# Nanobody substitutions at the surface of proteasome assembly chaperone 2

The target is proteasome assembly chaperone 2 from Mortierellaceae, possibly a single domain of it: MMIKEPIDAESGTLPAFESTLVVAFPDVLMAGPKILLSSAHATSQGTSIPAWSHFCTTPVPTNKRSTASATTTAPSASSNRKKRAEENAIRYSAVPAGGIGLLTITIAPPTNEQSSYLCEAIVHQARVSGTKRIVLVAASNFSSKVQDTHIVQLHQEGLLGLAALPKNVSLGDHVLSTFLTLLTYIDIPTTALVHPAKKGTNLRETRTIIESLTRALGMAIGGPASAEFSSDKAFNYNTSTSEEEASVESMMYL

The starting nanobody, numbered sequentially along its chain, is: QVQLVESGGGLVQAGGSLRLSCAASGFTPDFFYARWYRQAPGKEREWVAAIFLLLGFTYYADSVKGRFTISRDNAKNTVYLQMNSLKPEDTAVYYCNVVGRTASGRGSEYWGQGTQVTVSA

Folding the sequences together gives this model.
Amino acid sequence: MMIKEPIDAESGTLPAFESTLVVAFPDVLMAGPKILLSSAHATSQGTSIPAWSHFCTTPVPTNKRSTASATTTAPSASSNRKKRAEENAIRYSAVPAGGIGLLTITIAPPTNEQSSYLCEAIVHQARVSGTKRIVLVAASNFSSKVQDTHIVQLHQEGLLGLAALPKNVSLGDHVLSTFLTLLTYIDIPTTALVHPAKKGTNLRETRTIIESLTRALGMAIGGPASAEFSSDKAFNYNTSTSEEEASVESMMYL
Amino acid sequence: QVQLVESGGGLVQAGGSLRLSCAASGFTPDFFYARWYRQAPGKEREWVAAIFLLLGFTYYADSVKGRFTISRDNAKNTVYLQMNSLKPEDTAVYYCNVVGRTASGRGSEYWGQGTQVTVSA
Repeated sequence: MMIKEPIDAESGTLPAFESTLVVAFPDVLMAGPKILLSSAHATSQGTSIPAWSHFCTTPVPTNKRSTASATTTAPSASSNRKKRAEENAIRYSAVPAGGIGLLTITIAPPTNEQSSYLCEAIVHQARVSGTKRIVLVAASNFSSKVQDTHIVQLHQEGLLGLAALPKNVSLGDHVLSTFLTLLTYIDIPTTALVHPAKKGTNLRETRTIIESLTRALGMAIGGPASAEFSSDKAFNYNTSTSEEEASVESMMYL
Repeated sequence: QVQLVESGGGLVQAGGSLRLSCAASGFTPDFFYARWYRQAPGKEREWVAAIFLLLGFTYYADSVKGRFTISRDNAKNTVYLQMNSLKPEDTAVYYCNVVGRTASGRGSEYWGQGTQVTVSA
């Protein structure tokens, strides 16, 4: 059958991806998203993709049966922040000088099934765009005696001087784990850069983790485009999609 | 235990059609990706078609584009391959392959036993 069935008629079309796609999902420290969103091009040129609601159930229903009730209820400041956060949950920006696209997801899909929908859509878009490789960066939920960035290579080789993720280690990040599982069976060269992280990580340790991940990302990308990423900018970046959570997190660690 | 059973193979004249089925039974994980492969005698197994089971996106080898259609019925845990305009070079054993996730979150891959397709000149 030549006809594809999209998620739904209103599912946002992901933009055409560049030859190299860098992806970050929500992680324990939001480190991946901070690294991508703090780049000069993501900050000034980033595009929100209003498709997240098609992959995820919104926590505040619009109540389609009671359209009049929904229209008569004035949005609260909290409800408006949540809607804006969901509208910005998927962001994409192209780095002009490198054939590199930055895809950032800042709100995790609530269920395994919704994570699978999102992951299938991203992989499909990469295939139709002719993306040649995928790079992932995350402060991932796993334990290791090596307190440095680990590497996972799918459909390609090379360790870049990094520790390989042991085969018996499972990543606790649901969306990242789902995405890597799918990419194991899809023939797109993939590099995942993951640093062990836990809830309760202090600010000094968080800075060290972001520095390590940013360095590893630069090594994986190579060339002039590696200069797009700054650990100092990433560490200080406030992810607006979790404004209340980021505020509480900052207070806890300051 | 997952079991995949292919059916619908057989002998057909060139230009004819067949529809292959791959039904999953037993305790099944969450399937998200399915593929058809084929293997002619003395040749390596080659990929034919794939489908994302949730969104329904499909992909085809160049040799079968426009002639074959992969589809699914998730309610029946079944994947199909509609093969039209069959050629003698399509003669092979066709294998179903399905990928899922277990409750522990690990990826898992399952293969059917294969079904013979023979296309006579």

All structures and binding effects here are computed predictions, not experimental measurements.

## CDR2 and the neighbouring loops

In the starting design, which serves as the current lead, the binder's Leu54 in CDR2 rests on the target's helical residues Ser116, Tyr117 and Glu120. What is the predicted binding outcome of L54R?

No meaningful shift, so the lead stays. Arg54 keeps those contacts, forms a salt bridge with the target's Glu113 and hydrogen-bonds to Glu120 through its backbone. The cost of drawing a charged side chain out of water may offset the gain.

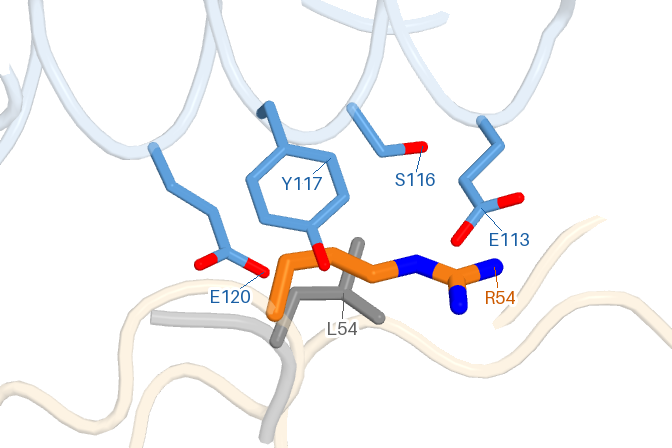
L54R beside the target's Glu113, Ser116, Tyr117 and Glu120, with the old side chain gray, the new one orange and target residues blue. Only one of the repeated predictions is pictured each time, with dashes for its possible hydrogen bonds; the text goes by what most predictions agree on, which may be fewer bonds.

The binder's Phe57, also in CDR2, lies against the target's His124. Is it true that F57S would impair recognition?

No, predicted recognition stays steady, and Phe57 is retained. Serine still touches His124, while the binder shifts and adds contacts from its Tyr33, Leu54 and Leu55 to the target's Leu182, Glu113 and His124, respectively. The aromatic ring appears dispensable.

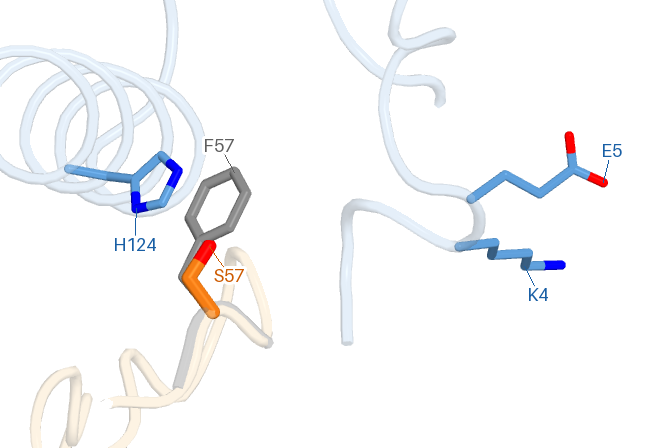
F57S with the target's Lys4, Glu5 and His124.

The binder's Tyr33 in CDR1 touches the target's Tyr185 and Ile186. Its Leu55 in CDR2 meets Tyr117, Glu120 and Ala121, and its Arg101 in CDR3 hydrogen-bonds to Thr178. Would Y33K/L55F/R101K tighten or loosen the grip?

The predicted grip loosens greatly, and the variant is dropped. No reliable binding arrangement emerges. A charge beside hydrophobic Ile186, a bulkier residue at 55 or the loss of arginine's hydrogen-bonding head could each contribute, but their effects cannot be separated.

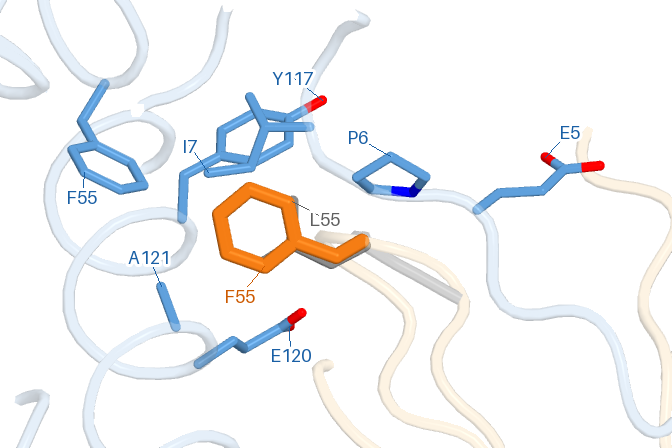
L55F, with the variant laid onto the earlier design's pose, near the target's Tyr117, Glu120 and Ala121.

In CDR1, the binder's Phe32 covers the target's Thr181 and Leu182, and its Arg35 leans on Tyr185. Phe57 still meets the target's His124. With F32N/R35M/F57E, would the complex be more or less stable?

Far less stable, by prediction, so the lead is unchanged. The binder cannot be placed with confidence. Three supports change at once, and this variant alone cannot show which matters.

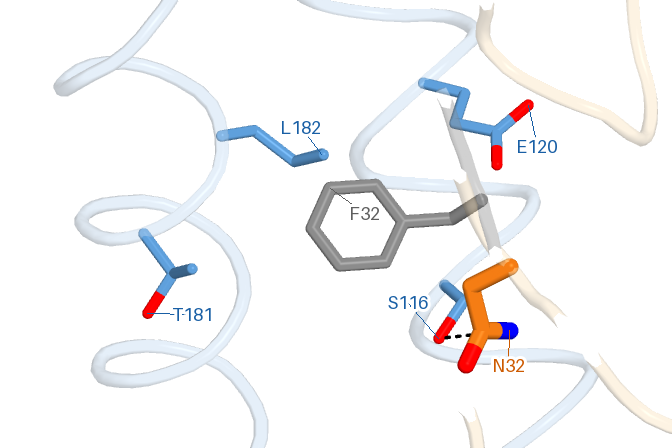
F32N with the target's Ser116, Glu120, Thr181 and Leu182.

What does F57Q do to predicted binding, placing a neutral amide where the binder's phenylalanine meets the target's His124?

Nothing meaningful, and it is not adopted. Gln57 keeps the His124 contact, and the binder shifts to gain the same additional contacts as with serine. This position seems to tolerate neutral polar side chains without profiting from them.

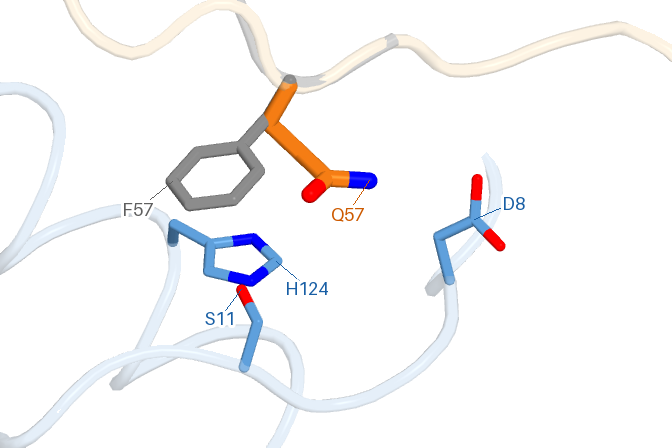
F57Q, with the old binder laid onto the new pose, near the target's Asp8, Ser11 and His124.

F57E on its own puts a negative charge in place of the binder's ring against the target's His124. Would it impair recognition?

No, recognition is predicted to improve, and this variant becomes the current lead. Glu57 still touches His124. The binder resettles, bringing its Phe32 onto the target's Ser116 and Thr178 and its Leu55 onto His124. Since serine and glutamine gave no benefit, the charge may matter, perhaps because the target's Arg127 lies a helical turn from His124, although no salt bridge appears. The earlier loss with F32N/R35M/F57E now points toward its CDR1 substitutions.

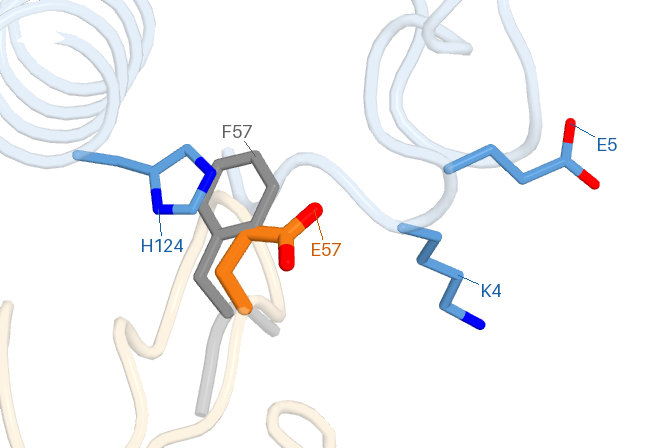
F57E with the target's Lys4, Glu5 and His124.

In the current lead, Leu54 spans the target's Glu113, Ser116, Tyr117 and Glu120, while Leu55 spans Tyr117, Glu120, Ala121 and His124. The binder's Gly107 in CDR3 grazes Thr181 and Tyr185. Would L54F/L55I/G107L tighten or loosen the grip?

It is predicted to loosen it, and the variant is set aside. Phe54 and Ile55 keep their predecessors' partners, and Leu107 rests on the target's Thr181. The binder shifts, adding a backbone hydrogen bond from its Leu53 to Glu120 and a contact from its Arg101 to Asn112. These contacts do not explain the decline.

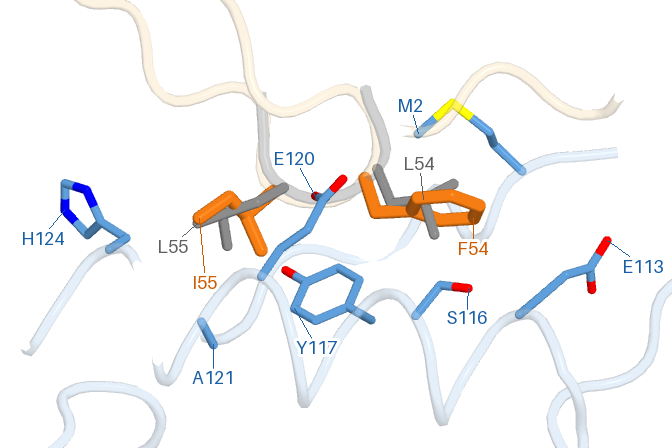
L54F and L55I along the target's Glu113, Ser116, Tyr117, Glu120, Ala121 and His124.

The binder's Leu55 and Glu57 both touch the target's His124, with Leu55 also covering Tyr117, Glu120 and Ala121. Its Arg106 in CDR3 only brushes Ser170. If L55N/E57S/R106G went in, would the complex be more or less stable?

The modelled complex is far less stable, and none of the substitutions is kept. No trustworthy pose is found. Serine at 57 was tolerated earlier, so suspicion falls more on polar asparagine in a hydrophobic contact or on the flexibility glycine adds to CDR3, though neither is isolated.

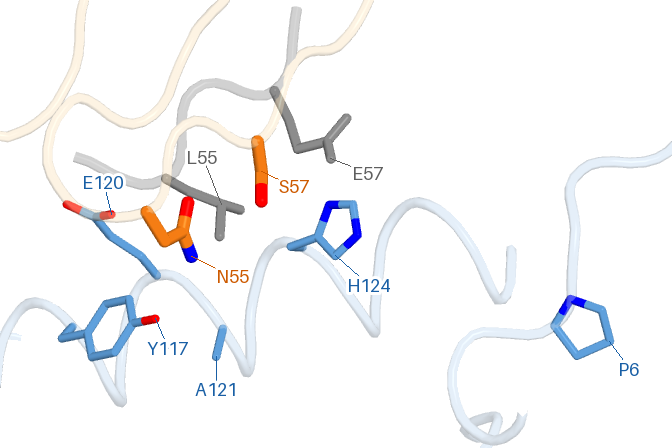
L55N and E57S near the target's Tyr117, Glu120, Ala121 and His124.

## The two helical patches

On the target's other contacted helix, the binder's Arg101 lies against His174 and hydrogen-bonds to Thr178. What is the predicted binding outcome of R101W?

A large reduction, so arginine stays. Trp101 rests on the target's Thr178 and Thr181 and hydrogen-bonds to Ser116, but the His174 contact and the bond to Thr178 disappear. The binder's Phe32 also leaves Thr178. A rigid ring probably cannot reproduce arginine's flexible polar reach.

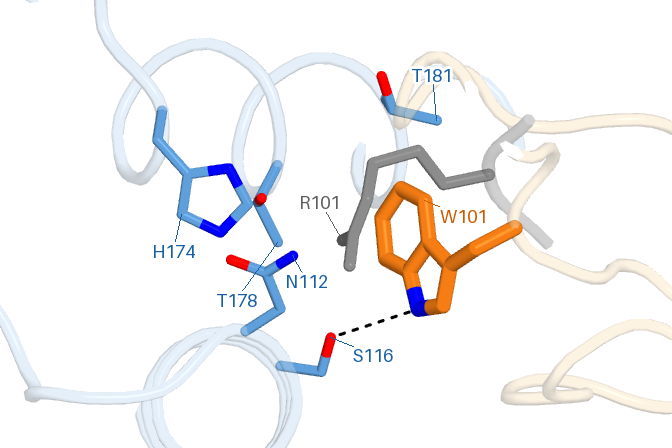
R101W with the target's Ser116, His174, Thr178 and Thr181.

Back in CDR2, L54V shortens the binder's side chain that runs along the target's Glu113, Ser116, Tyr117 and Glu120. Is it true that recognition would suffer?

Yes, it is predicted to be impaired, and Leu54 remains. Valine keeps Tyr117 and Glu120, including the backbone hydrogen bond, but no longer reaches Glu113 or Ser116. It apparently gives up contact without offering a polar interaction in exchange.

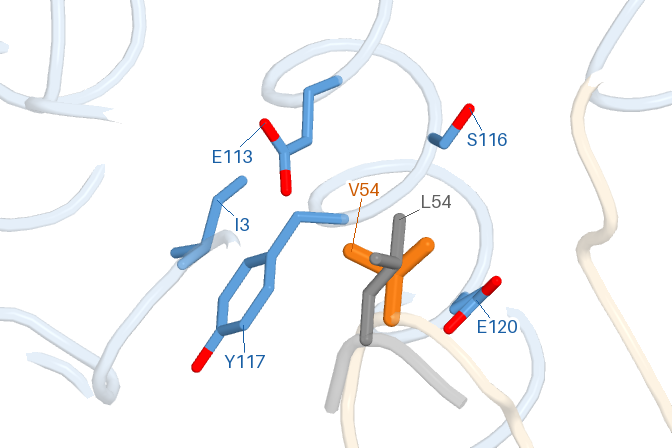
L54V beside the target's Glu113, Ser116, Tyr117 and Glu120.

Would E57H, replacing the binder's acidic side chain against the target's His124, tighten or loosen the grip?

The prediction is a looser grip, so Glu57 stays. His57 still touches His124, but the contacts that arrived with glutamate vanish: the binder's Phe32 leaves Ser116 and Thr178, and its Leu55 leaves His124. This supports the idea that an acidic residue here influences how the whole binder sits.

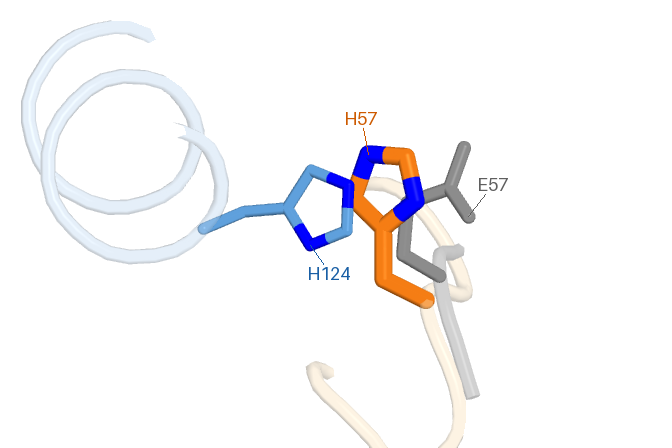
E57H against the target's His124.

The binder's Phe32 touches the target's Ser116, Thr178, Thr181 and Leu182, and its Tyr33 touches Ile186. Leu54 still lies along the helix from Glu113 to Glu120. With F32T/Y33L/L54T, would the complex be more or less stable?

It is predicted to be more stable, and this variant becomes the current lead. Thr32 keeps only the target's Leu182, and Leu33 keeps Ile186. Thr54 touches Ser116 and Tyr117 and bonds to Glu120 through both backbone and side chain, using a hydroxyl that similarly sized valine lacks.

The binder's CDR3 gains contacts too: Arg101 hydrogen-bonds to the target's Ser177, the Thr102 backbone bonds to Thr181, and Ala103 meets Ser170. Smaller CDR1 side chains may let that loop settle closer, but no single substitution can take the credit.

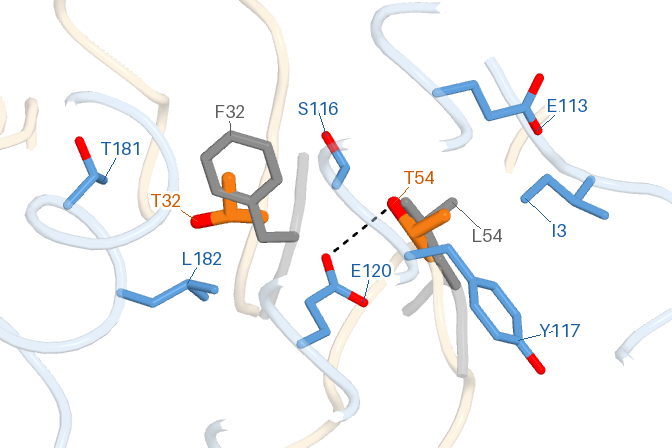
L54T and F32T with the target's Ser116, Tyr117, Glu120, Thr181 and Leu182.

The binder's Tyr59 in CDR2 hydrogen-bonds to the target's His124 and lies against both His124 and Arg127. How does Y59K affect predicted binding?

It reduces it sharply, and Tyr59 is retained. The variant has no dependable pose. Lysine removes the ring and hydroxyl and would bring a positive charge near Arg127, so lost packing and repulsion are both plausible causes.

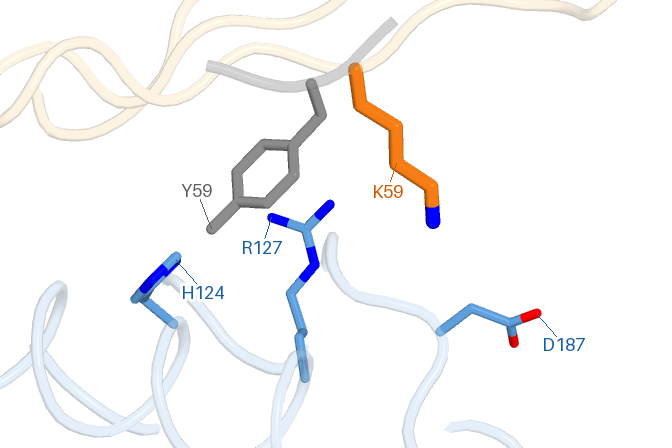
Y59K with the target's His124, Arg127 and Asp187.

## CDR3 and its surroundings

The binder's Thr102 hydrogen-bonds to the target's Thr181 through its backbone. Would T102I impair recognition?

Yes, severely in the prediction, and it is discarded. Ile102 makes no consistent target contact, and the backbone bond from the binder's Arg106 to the target's Tyr185 is lost as well. Threonine's side chain may help shape the loop so that its backbone can bond.

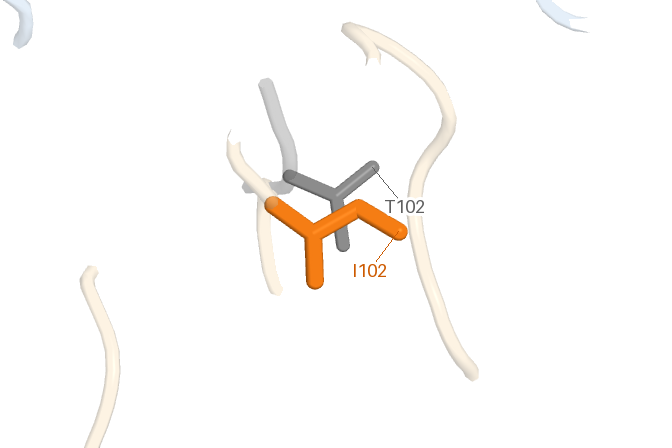
T102I, with the old binder laid onto the new pose and no target residue close enough to be drawn.

The binder's Phe52 in CDR2 bridges both helical patches, touching the target's Glu120, Val123, His124, Leu182 and Ile186. Its Arg101 bonds to His174 and Ser177 and rests on Thr178, while its Thr102 backbone bonds to Thr181. Would F52P/R101G/T102V tighten or loosen the grip?

The computed grip is far looser, and the lead stands. No convincing placement remains. Losing the central ring, arginine's hydrogen bonds or threonine's hydroxyl could each be costly, and proline may also distort CDR2. Their shares are unknown.

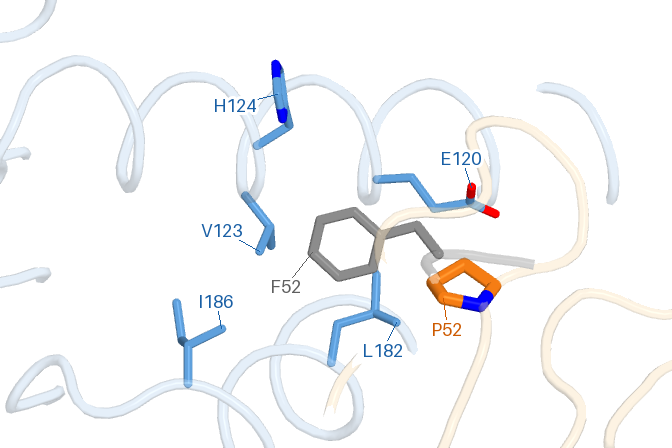
F52P with the target's Glu120, Val123, His124, Leu182 and Ile186.

The binder's Leu53 skims the target's Glu120, its Thr54 hydrogen-bonds to that residue, and its Arg101 bonds to His174 and Ser177. If L53I/T54L/R101Y went in, would the complex be more or less stable?

Less stable, as modelled, so the variant is not carried forward. Ile53 remains peripheral, and Leu54 regains the target's Glu113 but lacks the side-chain bond to Glu120. Tyr101 touches Thr178 and Thr181 and bonds to the Thr178 backbone. As the binder shifts, its Thr32 bonds to Glu120, but its Thr102 loses the bond to Thr181 and its Ala103 leaves Ser170 and Leu171. The weakened CDR3 network is a plausible cause, though no substitution is isolated.

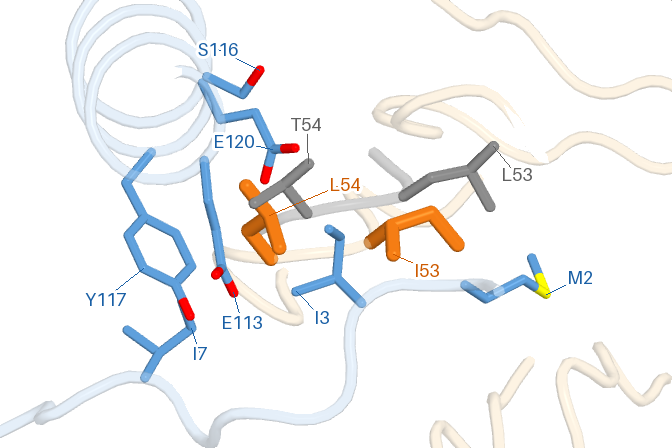
T54L and L53I near the target's Glu113, Ser116, Tyr117 and Glu120.

The binder's Ser104 in CDR3 lightly touches a target loop at Lys167, Val169, Ser170 and Leu171. What is the predicted binding outcome of S104V?

A large reduction, so serine stays. Val104 still only grazes that loop and no longer reaches Lys167. The binder's Leu33 trades Ile186 for Tyr185, its Glu109 gains a hydrogen bond to Tyr185, and its Phe52 and Leu55 both leave His124. Branched valine may reshape CDR3 and disturb distant packing, although the local contacts explain little.

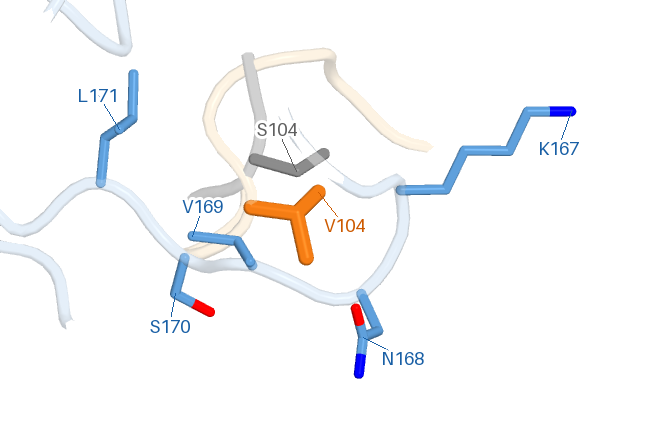
S104V beside the target's Lys167, Asn168, Val169, Ser170 and Leu171.

## What the target wants from a binder

The best design carries F32T/Y33L/L54T/F57E and is predicted to bind far better than the start, with a confidently modelled interface. Its sequence is: QVQLVESGGGLVQAGGSLRLSCAASGFTPDFTLARWYRQAPGKEREWVAAIFLTLGETYYADSVKGRFTISRDNAKNTVYLQMNSLKPEDTAVYYCNVVGRTASGRGSEYWGQGTQVTVSA

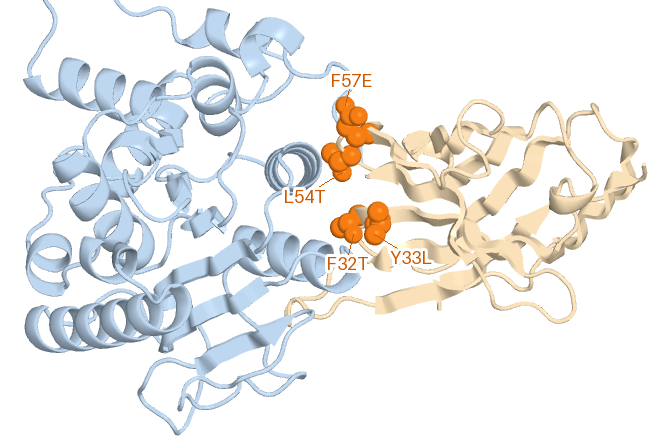
The final complex, with the target pale blue, the binder pale orange and the side chains that differ from the start as orange spheres.

The predictions favor a hydrophobic centre with polar contacts around it. The binder's Phe52 spans the two helices, and its Leu55 covers the target's Tyr117 and Ala121, although neither was varied alone. Binder position 57 does best with glutamate beside the target's His124, and position 59 with tyrosine against His124 and Arg127. Threonine at 54, bonding to the target's Glu120, is favored in combination with the smaller Thr32 and Leu33 over the target's Leu182 and Ile186.

In CDR3, the predictions favor Arg101 for reaching the target's His174, Ser177 and Thr178, and small polar side chains at 102 and 104. These may preserve a loop shape in which the binder's backbone at 102, 103, 105 and 106 bonds to the target's Leu171, Thr181, Thr184 and Tyr185. The binder's Arg35, Val99 and Glu109 also surround Tyr185.

The substitutions to avoid, on these predictions, are valine at 54, lysine at 59, a large aromatic at 101 and branched hydrophobic residues at 102 or 104. Light side-chain contact does not make a position safe to change, and an added salt bridge does not guarantee stronger predicted binding.